Scientist: The target is a bacterial polymerase beta nucleotidyltransferase domain-containing protein.

Target sequence: MIDEQRLKQTVQHIVEAAHPSRVILFGSYGRNEATENSDLDLMIIQPRVENQIEEMIHLRQILGSIGIGIDLLIYSEAEFERRRRVPGTVHYWAHREGRTLYEAAH

Starting minibinder: HLTKEQQKEKAELREELQKRVKKQIRLVKKGLRDRKNVSPEKAAYYAKRATIYEDNLVELDKQ

The two are predicted to dock like this:
């Protein structure tokens, strides 16, 4: 399992690289149900997303290996706001069960 | 046009996405067998996650 210090460092690297409006910890870590085999699930919300896959590749290069699997789901603010109200979506559950680890001012 | 390092990361991402699809499908099947411990809403969530990863795989293959 990842500890809180490494989690904070990981989030800081994402913030510096992607300048997100919000980073949400969700999945098993967000529910406080993580085990030693759990992936780290992060939802990264940005003002605009031109190419989600290229951003995933870019962020994975910057983060490198952190000793556990990392799942990065990247969405625009508009898509997050639209989908967080739709039950069953990952956005809905990230909003409902997730922990916000970073939120940009205003 | 990807660099060699980007091509390596793309291949690793593809492998991770495939693994995550399989994991979500296993969670859906487990929920269908054990409805006492897995609500229909949570099973729908696992299915939606599988769809997200499958869509990401399609987009990744277009790169």
């Amino acid at each position: 399992m990842i500890d809180e210090q490494r989690l904070k460092q990981t989030v800081q690297h994402i913030v510096e690289a992607a300048h997100p409006s919000r980073v949400i910890l969700f999945g098993s870590y967000g529910r406080n149900e993580a085990t030693e085999n759990s992936d780290l699930d992060l939802m990264i919300i940005q003002p605009r997303v031109e190419n989600q896959i290229e951003e995933m590749i870019h962020l994975r290069q910057i983060l490198g290996s952190i000793g556990i699997g990392i799942d990065l789901l990247i969405y625009s603010e508009a898509e997050f706001e639209r989908r967080r109200r739709v039950p069953g979506t990952v956005h809905y559950w990230a909003h409902r069960e997730g922990r916000t680890l970073y939120e940009a001012a205003h | 046009h990807l660099t060699k390092e980007q091509q390596k990361e793309k291949a690793e991402l593809r492998e991770e996405l495939q693994k995550r699809v399989k994991k979500q499908i296993r969670l859906v099947k487990k929920g269908l067998r054990d409805r006492k411990n897995v609500s229909p809403e949570k099973a729908a969530y696992y299915a939606k996650r599988a769809t997200i990863y499958e869509d990401n795989l399609v987009e990744l293959d277009k790169q």

Colleague: All structures and outcomes here come from computation, not measurement.

Scientist: In the binder's first helix, Glu9 lies against target Ile57, Arg60 and Gln61, forming a salt bridge with that arginine. Is Glu9Ile an improvement or a regression?

Colleague: A predicted improvement, making it the running best. Isoleucine loses the bridge but keeps all three neighbours, while binder Glu5 and Gln6 gain contacts. Hydrophobic packing probably outweighs charge here.

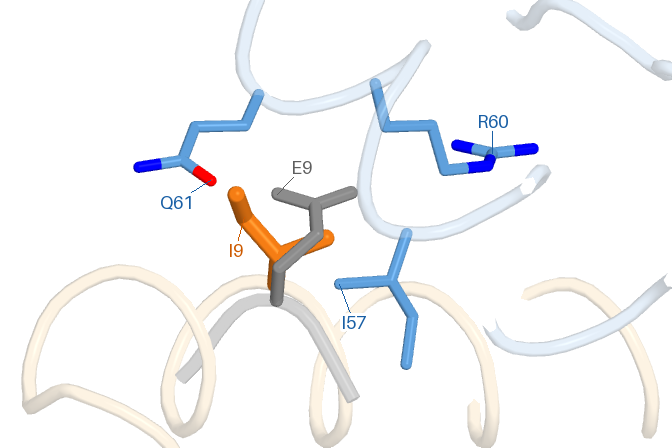
Glu9Ile, with the old side chain gray, the new one orange, and target Ile57, Arg60 and Gln61 blue. Throughout, dashed lines are the polar contacts of just the one model drawn; a bond that most other predictions lack is treated as absent in the text.

Scientist: The binder's last residue, Gln63, touches target Ile53. Tighter or looser binding after Gln63Val?

Colleague: Tighter, by prediction, so it carries forward. Valine meets target Ile53 and Glu54, plausibly giving the isoleucine a better nonpolar partner.

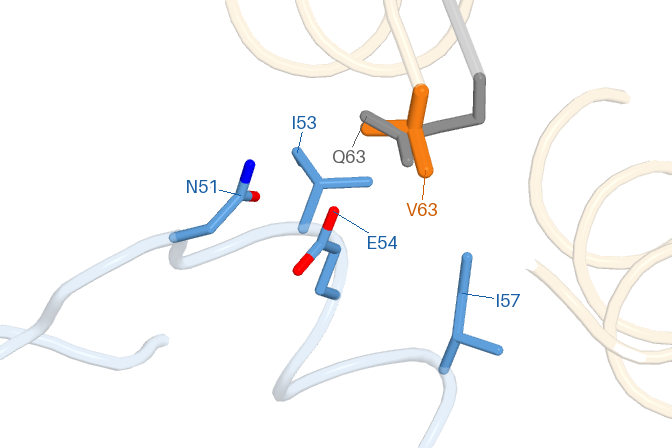
Gln63Val beside target Ile53 and Glu54.

Scientist: Binder Arg20 bridges to target Asp39 and Asp71 and hydrogen-bonds to Ile70's backbone. Binder Leu60, in the second helix, touches target Ile53. What do Arg20Lys and Leu60Pro together do to affinity?

Colleague: They sharply lower predicted affinity and are dropped. No reliable bound arrangement emerges. Lysine may not sustain arginine's network, and proline may break the helix, but their effects cannot be separated.

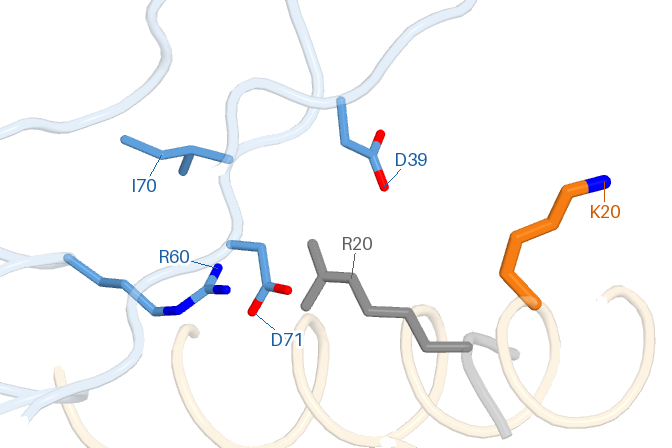
Arg20Lys laid onto the earlier design's pose, near target Asp39, Ile70 and Asp71.

Scientist: Binder Leu13, in the first helix, rests against target Met56 and Arg60. Before I order Leu13Arg, does it hurt binding?

Colleague: Yes, predicted binding suffers badly, so leucine stays. Arginine reaches target Asp71 but sits near the positive Arg60, and binder Arg20 loses its backbone bond. Charge seems poorly suited to this packing site.

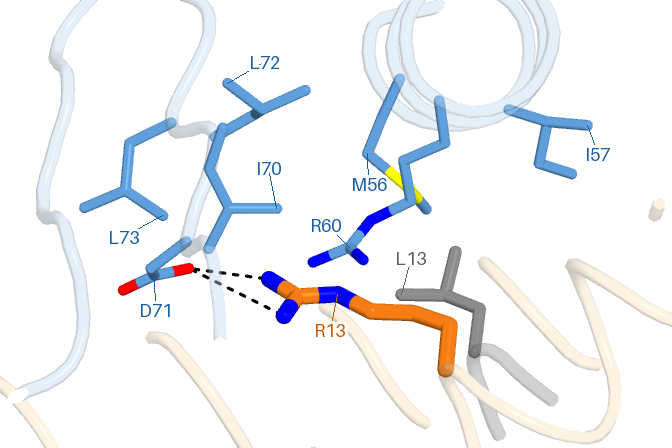
Leu13Arg among target Met56, Arg60 and Asp71.

Scientist: Binder Ile9 touches target Ile57, Arg60 and Gln61. Would Ile9Tyr bind less well than the running best?

Colleague: Yes, less well in the model, so isoleucine stays. Tyrosine loses target Ile57, and binder Gln6 and Glu16 lose polar links to target Gln61 and Arg60. The ring may be too bulky.

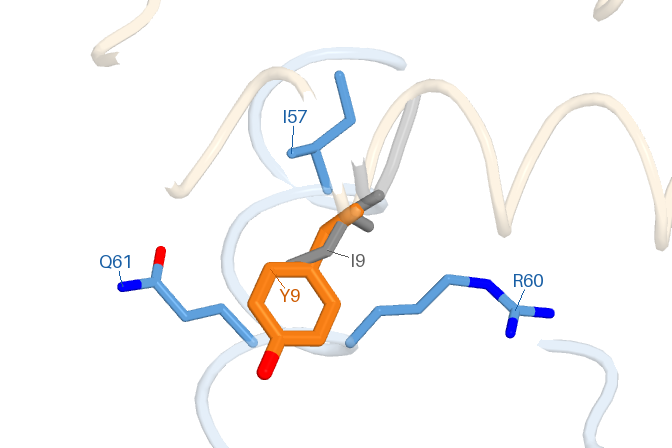
Ile9Tyr beside target Ile57, Arg60 and Gln61.

Scientist: Binder Lys42, in the second helix, sits near the similarly charged target Arg31. Is Lys42Tyr an improvement or a regression?

Colleague: Neither; it is predicted to perform on par, and this design is set aside. Tyrosine touches target Trp93 and hydrogen-bonds to Glu97, without evident benefit.

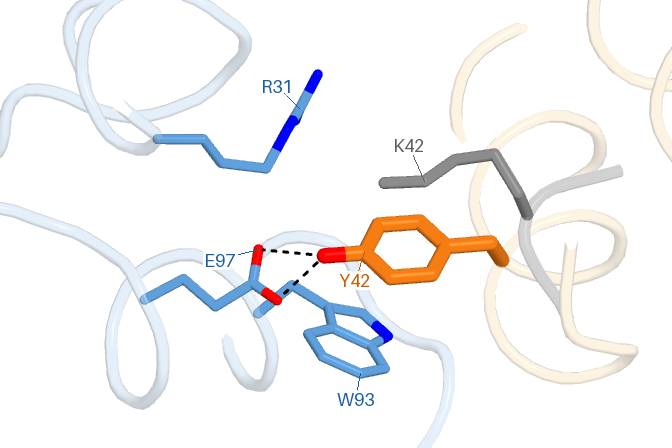
Lys42Tyr near target Arg31, Trp93 and Glu97.

Scientist: Further along that helix, Lys48 touches target loop residues Gly88 and Thr89. Tighter or looser after Lys48Asp?

Colleague: Tighter, as computed, giving a new running best. Aspartate forms a salt bridge with target Arg83, touches Thr89 and Val90, and hydrogen-bonds to Val90's backbone. A short acid probably complements both the positive charge and the backbone amide.

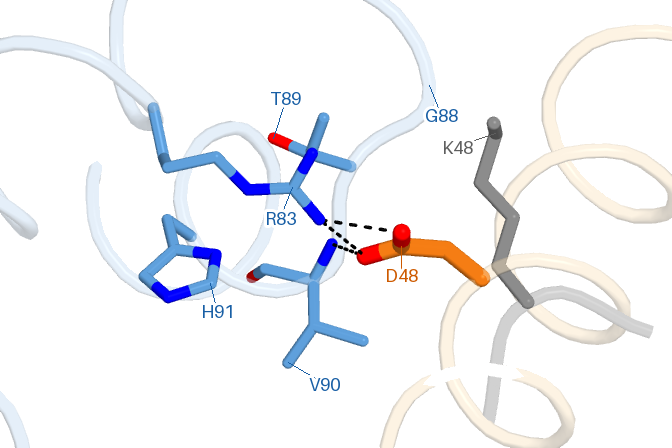
Lys48Asp with target Arg83, Thr89 and Val90.

Scientist: Next door, binder Arg49 pairs with target Asp41 and Asp71 and touches Val90. What does Arg49Met do to affinity?

Colleague: Nothing meaningful; predicted affinity holds steady and arginine stays. Methionine lies against target Phe26 and Val90, so nonpolar packing may offset the lost salt bridges.

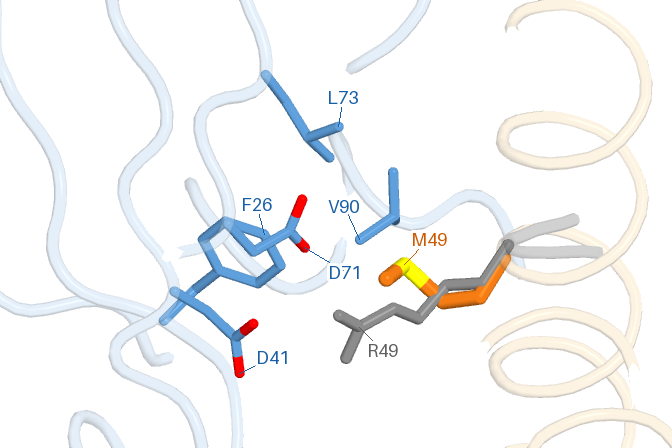
Arg49Met among target Phe26, Asp41, Asp71 and Val90.

Scientist: Binder Ala44, also in the second helix, just grazes target Gly88. Before Ala44Asn goes on the order sheet, does it hurt?

Colleague: No, the prediction is essentially neutral, and alanine remains. Asparagine makes fuller contact with that glycine, which presumably offers little to grip.

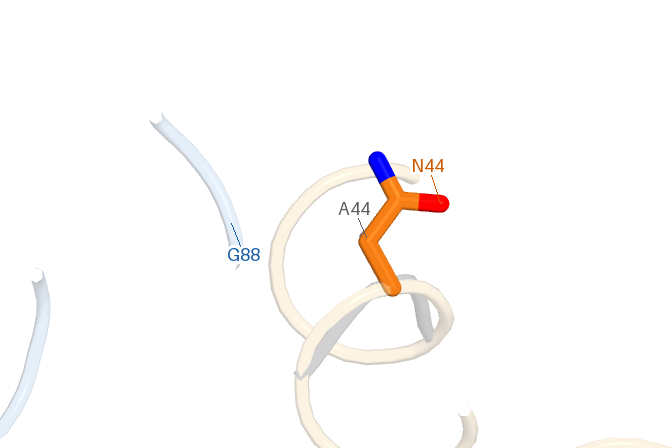
Ala44Asn beside target Gly88.

Scientist: Binder Lys42 and Ala43 now have no consistent target contact. Would Lys42Tyr with Ala43Ile bind less well than the running best?

Colleague: No, it is expected to bind better, and both carry forward. Tyrosine hydrogen-bonds to target Arg31 and Glu97 and leans on Trp93, which gains a backbone hydrogen bond with binder Glu41. Isoleucine finds no lasting target partner. Lys42Tyr alone is neutral in the design with Lys48, so neither replacement can take sole credit.

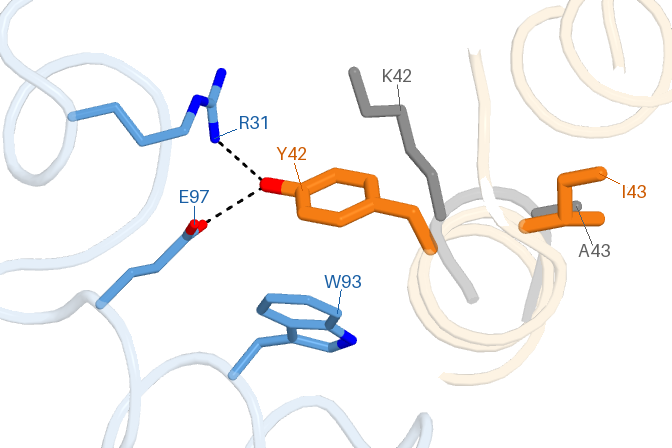
Lys42Tyr and Ala43Ile with target Arg31, Trp93 and Glu97.

Scientist: Binder Leu13 touches target Met56 and Arg60, and binder Leu60 touches target Ile53. Is Leu13Met with Leu60Ala an improvement or a regression?

Colleague: Neither, by prediction, so both leucines stay. Methionine adds target Ile57, while alanine hardly reaches Ile53. A gain and a loss may cancel, or both may be negligible.

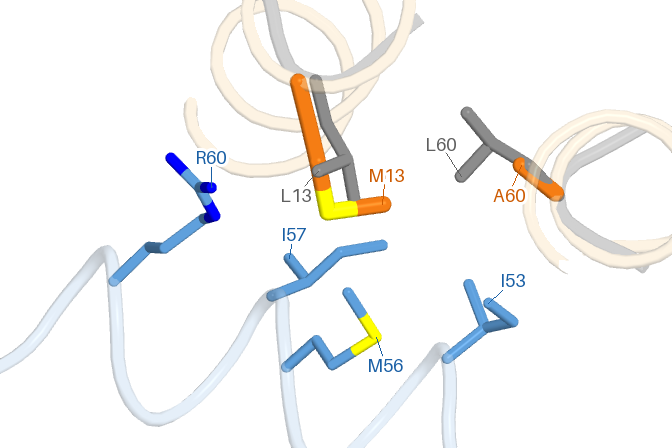
Leu13Met and Leu60Ala with target Ile53, Met56, Ile57 and Arg60.

Scientist: In the binder's second helix, Tyr45 covers target Val90 and Trp93, and its backbone hydrogen-bonds to that of Gly88. Tighter or looser after Tyr45Ser?

Colleague: Neither, really, in the model; tyrosine stays. Serine keeps only the backbone bond. New contacts from binder Glu41 and Arg49 to target Pro87 and Phe26 may compensate for the missing ring.

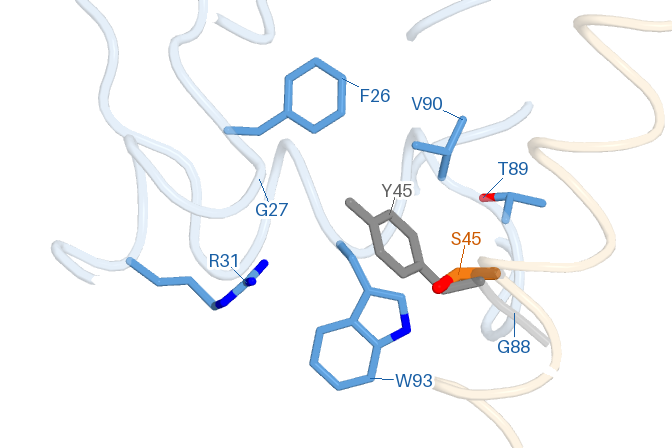
Tyr45Ser near target Gly88, Val90 and Trp93.

Scientist: Binder Leu17, in the first helix, has no regular target partner, while Asn56, in the second, touches target Ile53. What do Leu17Phe and Asn56His do to affinity?

Colleague: Computed affinity holds steady, so neither is kept. Phenylalanine reaches target Met56 and histidine retains Ile53, but binder Glu59 loses that isoleucine, perhaps evening things out.

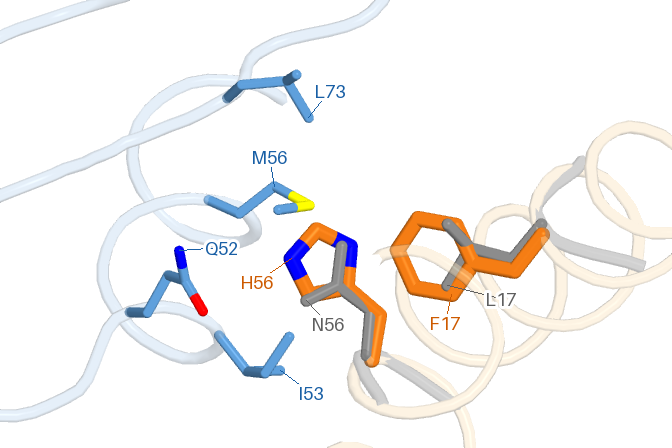
Leu17Phe and Asn56His near target Ile53 and Met56.

Scientist: Binder Tyr42 engages target Arg31, Trp93 and Glu97, and binder Asn56 touches target Ile53. Before I order Tyr42Gln with Asn56Tyr, does the pair hurt?

Colleague: Yes, predicted binding suffers, and the pair is dropped. The new tyrosine adds target Met56 and Leu73, but glutamine holds no stable contact, and binder Glu41 loses its backbone bond. I suspect the losses around position 42, though this design doesn't isolate them.

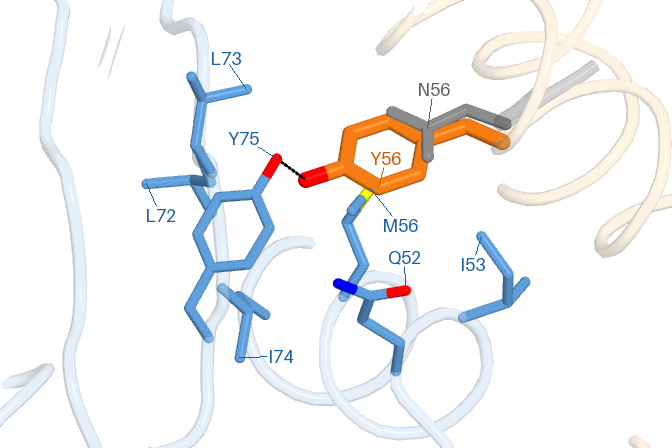
Asn56Tyr among target Ile53, Met56 and Leu73.

Scientist: With binder Asn56 still against target Ile53, would Asn56Phe alone bind less well?

Colleague: No, about as well by prediction, so asparagine stays. Phenylalanine spreads over target Gln52, Ile53, Met56 and Leu73 for no clear gain. A ring seems tolerated, which points further toward Tyr42Gln in the previous design.

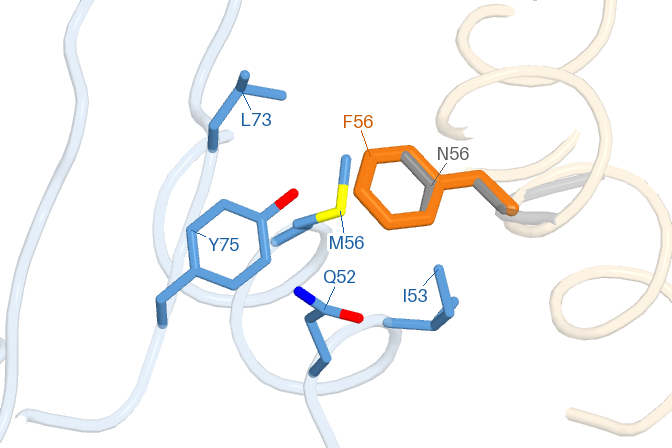
Asn56Phe among target Gln52, Ile53, Met56 and Leu73.

Scientist: Leu2, in the binder's opening loop, touches target Ile57. Is Leu2Tyr an improvement or a regression?

Colleague: Neither; modelled binding is on par, and leucine remains. Tyrosine meets the same residue, so its extra bulk apparently adds little.

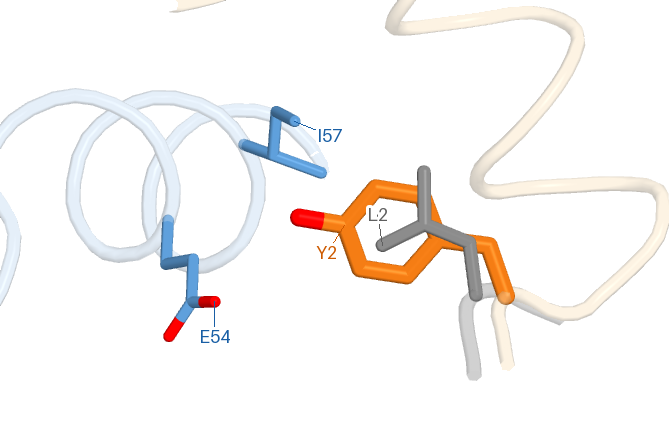
Leu2Tyr beside target Glu54 and Ile57.

Scientist: Binder Glu5, early in the first helix, touches and hydrogen-bonds to target Gln61. Tighter or looser after Glu5Trp?

Colleague: Neither, really, as predicted, so glutamate stays. Tryptophan keeps the contact without the hydrogen bond, suggesting that bond is minor or replaceable by packing.

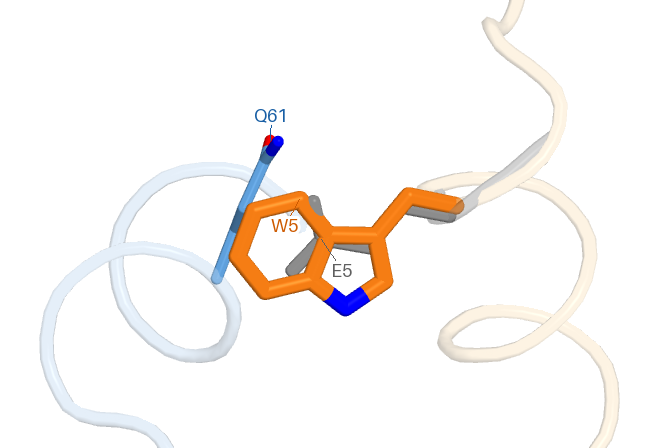
Glu5Trp beside target Gln61.

Scientist: Which design is best overall?

Colleague: The one combining Glu9Ile, Lys42Tyr, Ala43Ile, Lys48Asp and Gln63Val. Its predicted binding is far better than the start's, with a confidently modelled interface.

Its sequence: HLTKEQQKIKAELREELQKRVKKQIRLVKKGLRDRKNVSPEYIAYYADRATIYEDNLVELDKV

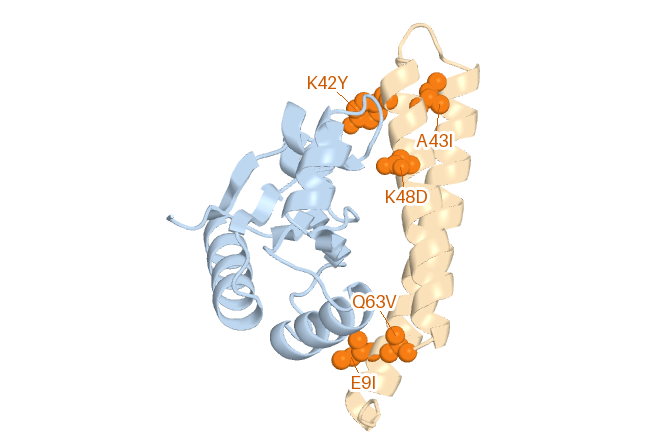
The final complex, with the target pale blue, the binder pale orange and side chains that differ from the start as orange spheres.

Scientist: So what does this target want from a binder?

Colleague: Along the target helix from Ile53 to Gln61, the predictions favor moderately sized nonpolar side chains: binder Ile9, Leu13 and Val63. Near target Arg83 and the Val90 backbone, they favor a short acid at binder position 48. They also favor binder Tyr42 against target Arg31, Trp93 and Glu97, when accompanied by binder Ile43. Binder Arg20, facing target Asp39 and Asp71, looks worth preserving, though that evidence comes from a paired replacement.

Binder positions 2, 5, 44, 45, 49 and 56 appear more forgiving, and extra contacts there need not help. The predictions argue against arginine at 13, tyrosine at 9, Arg20Lys combined with a helical proline at 60, and Tyr42Gln combined with Asn56Tyr.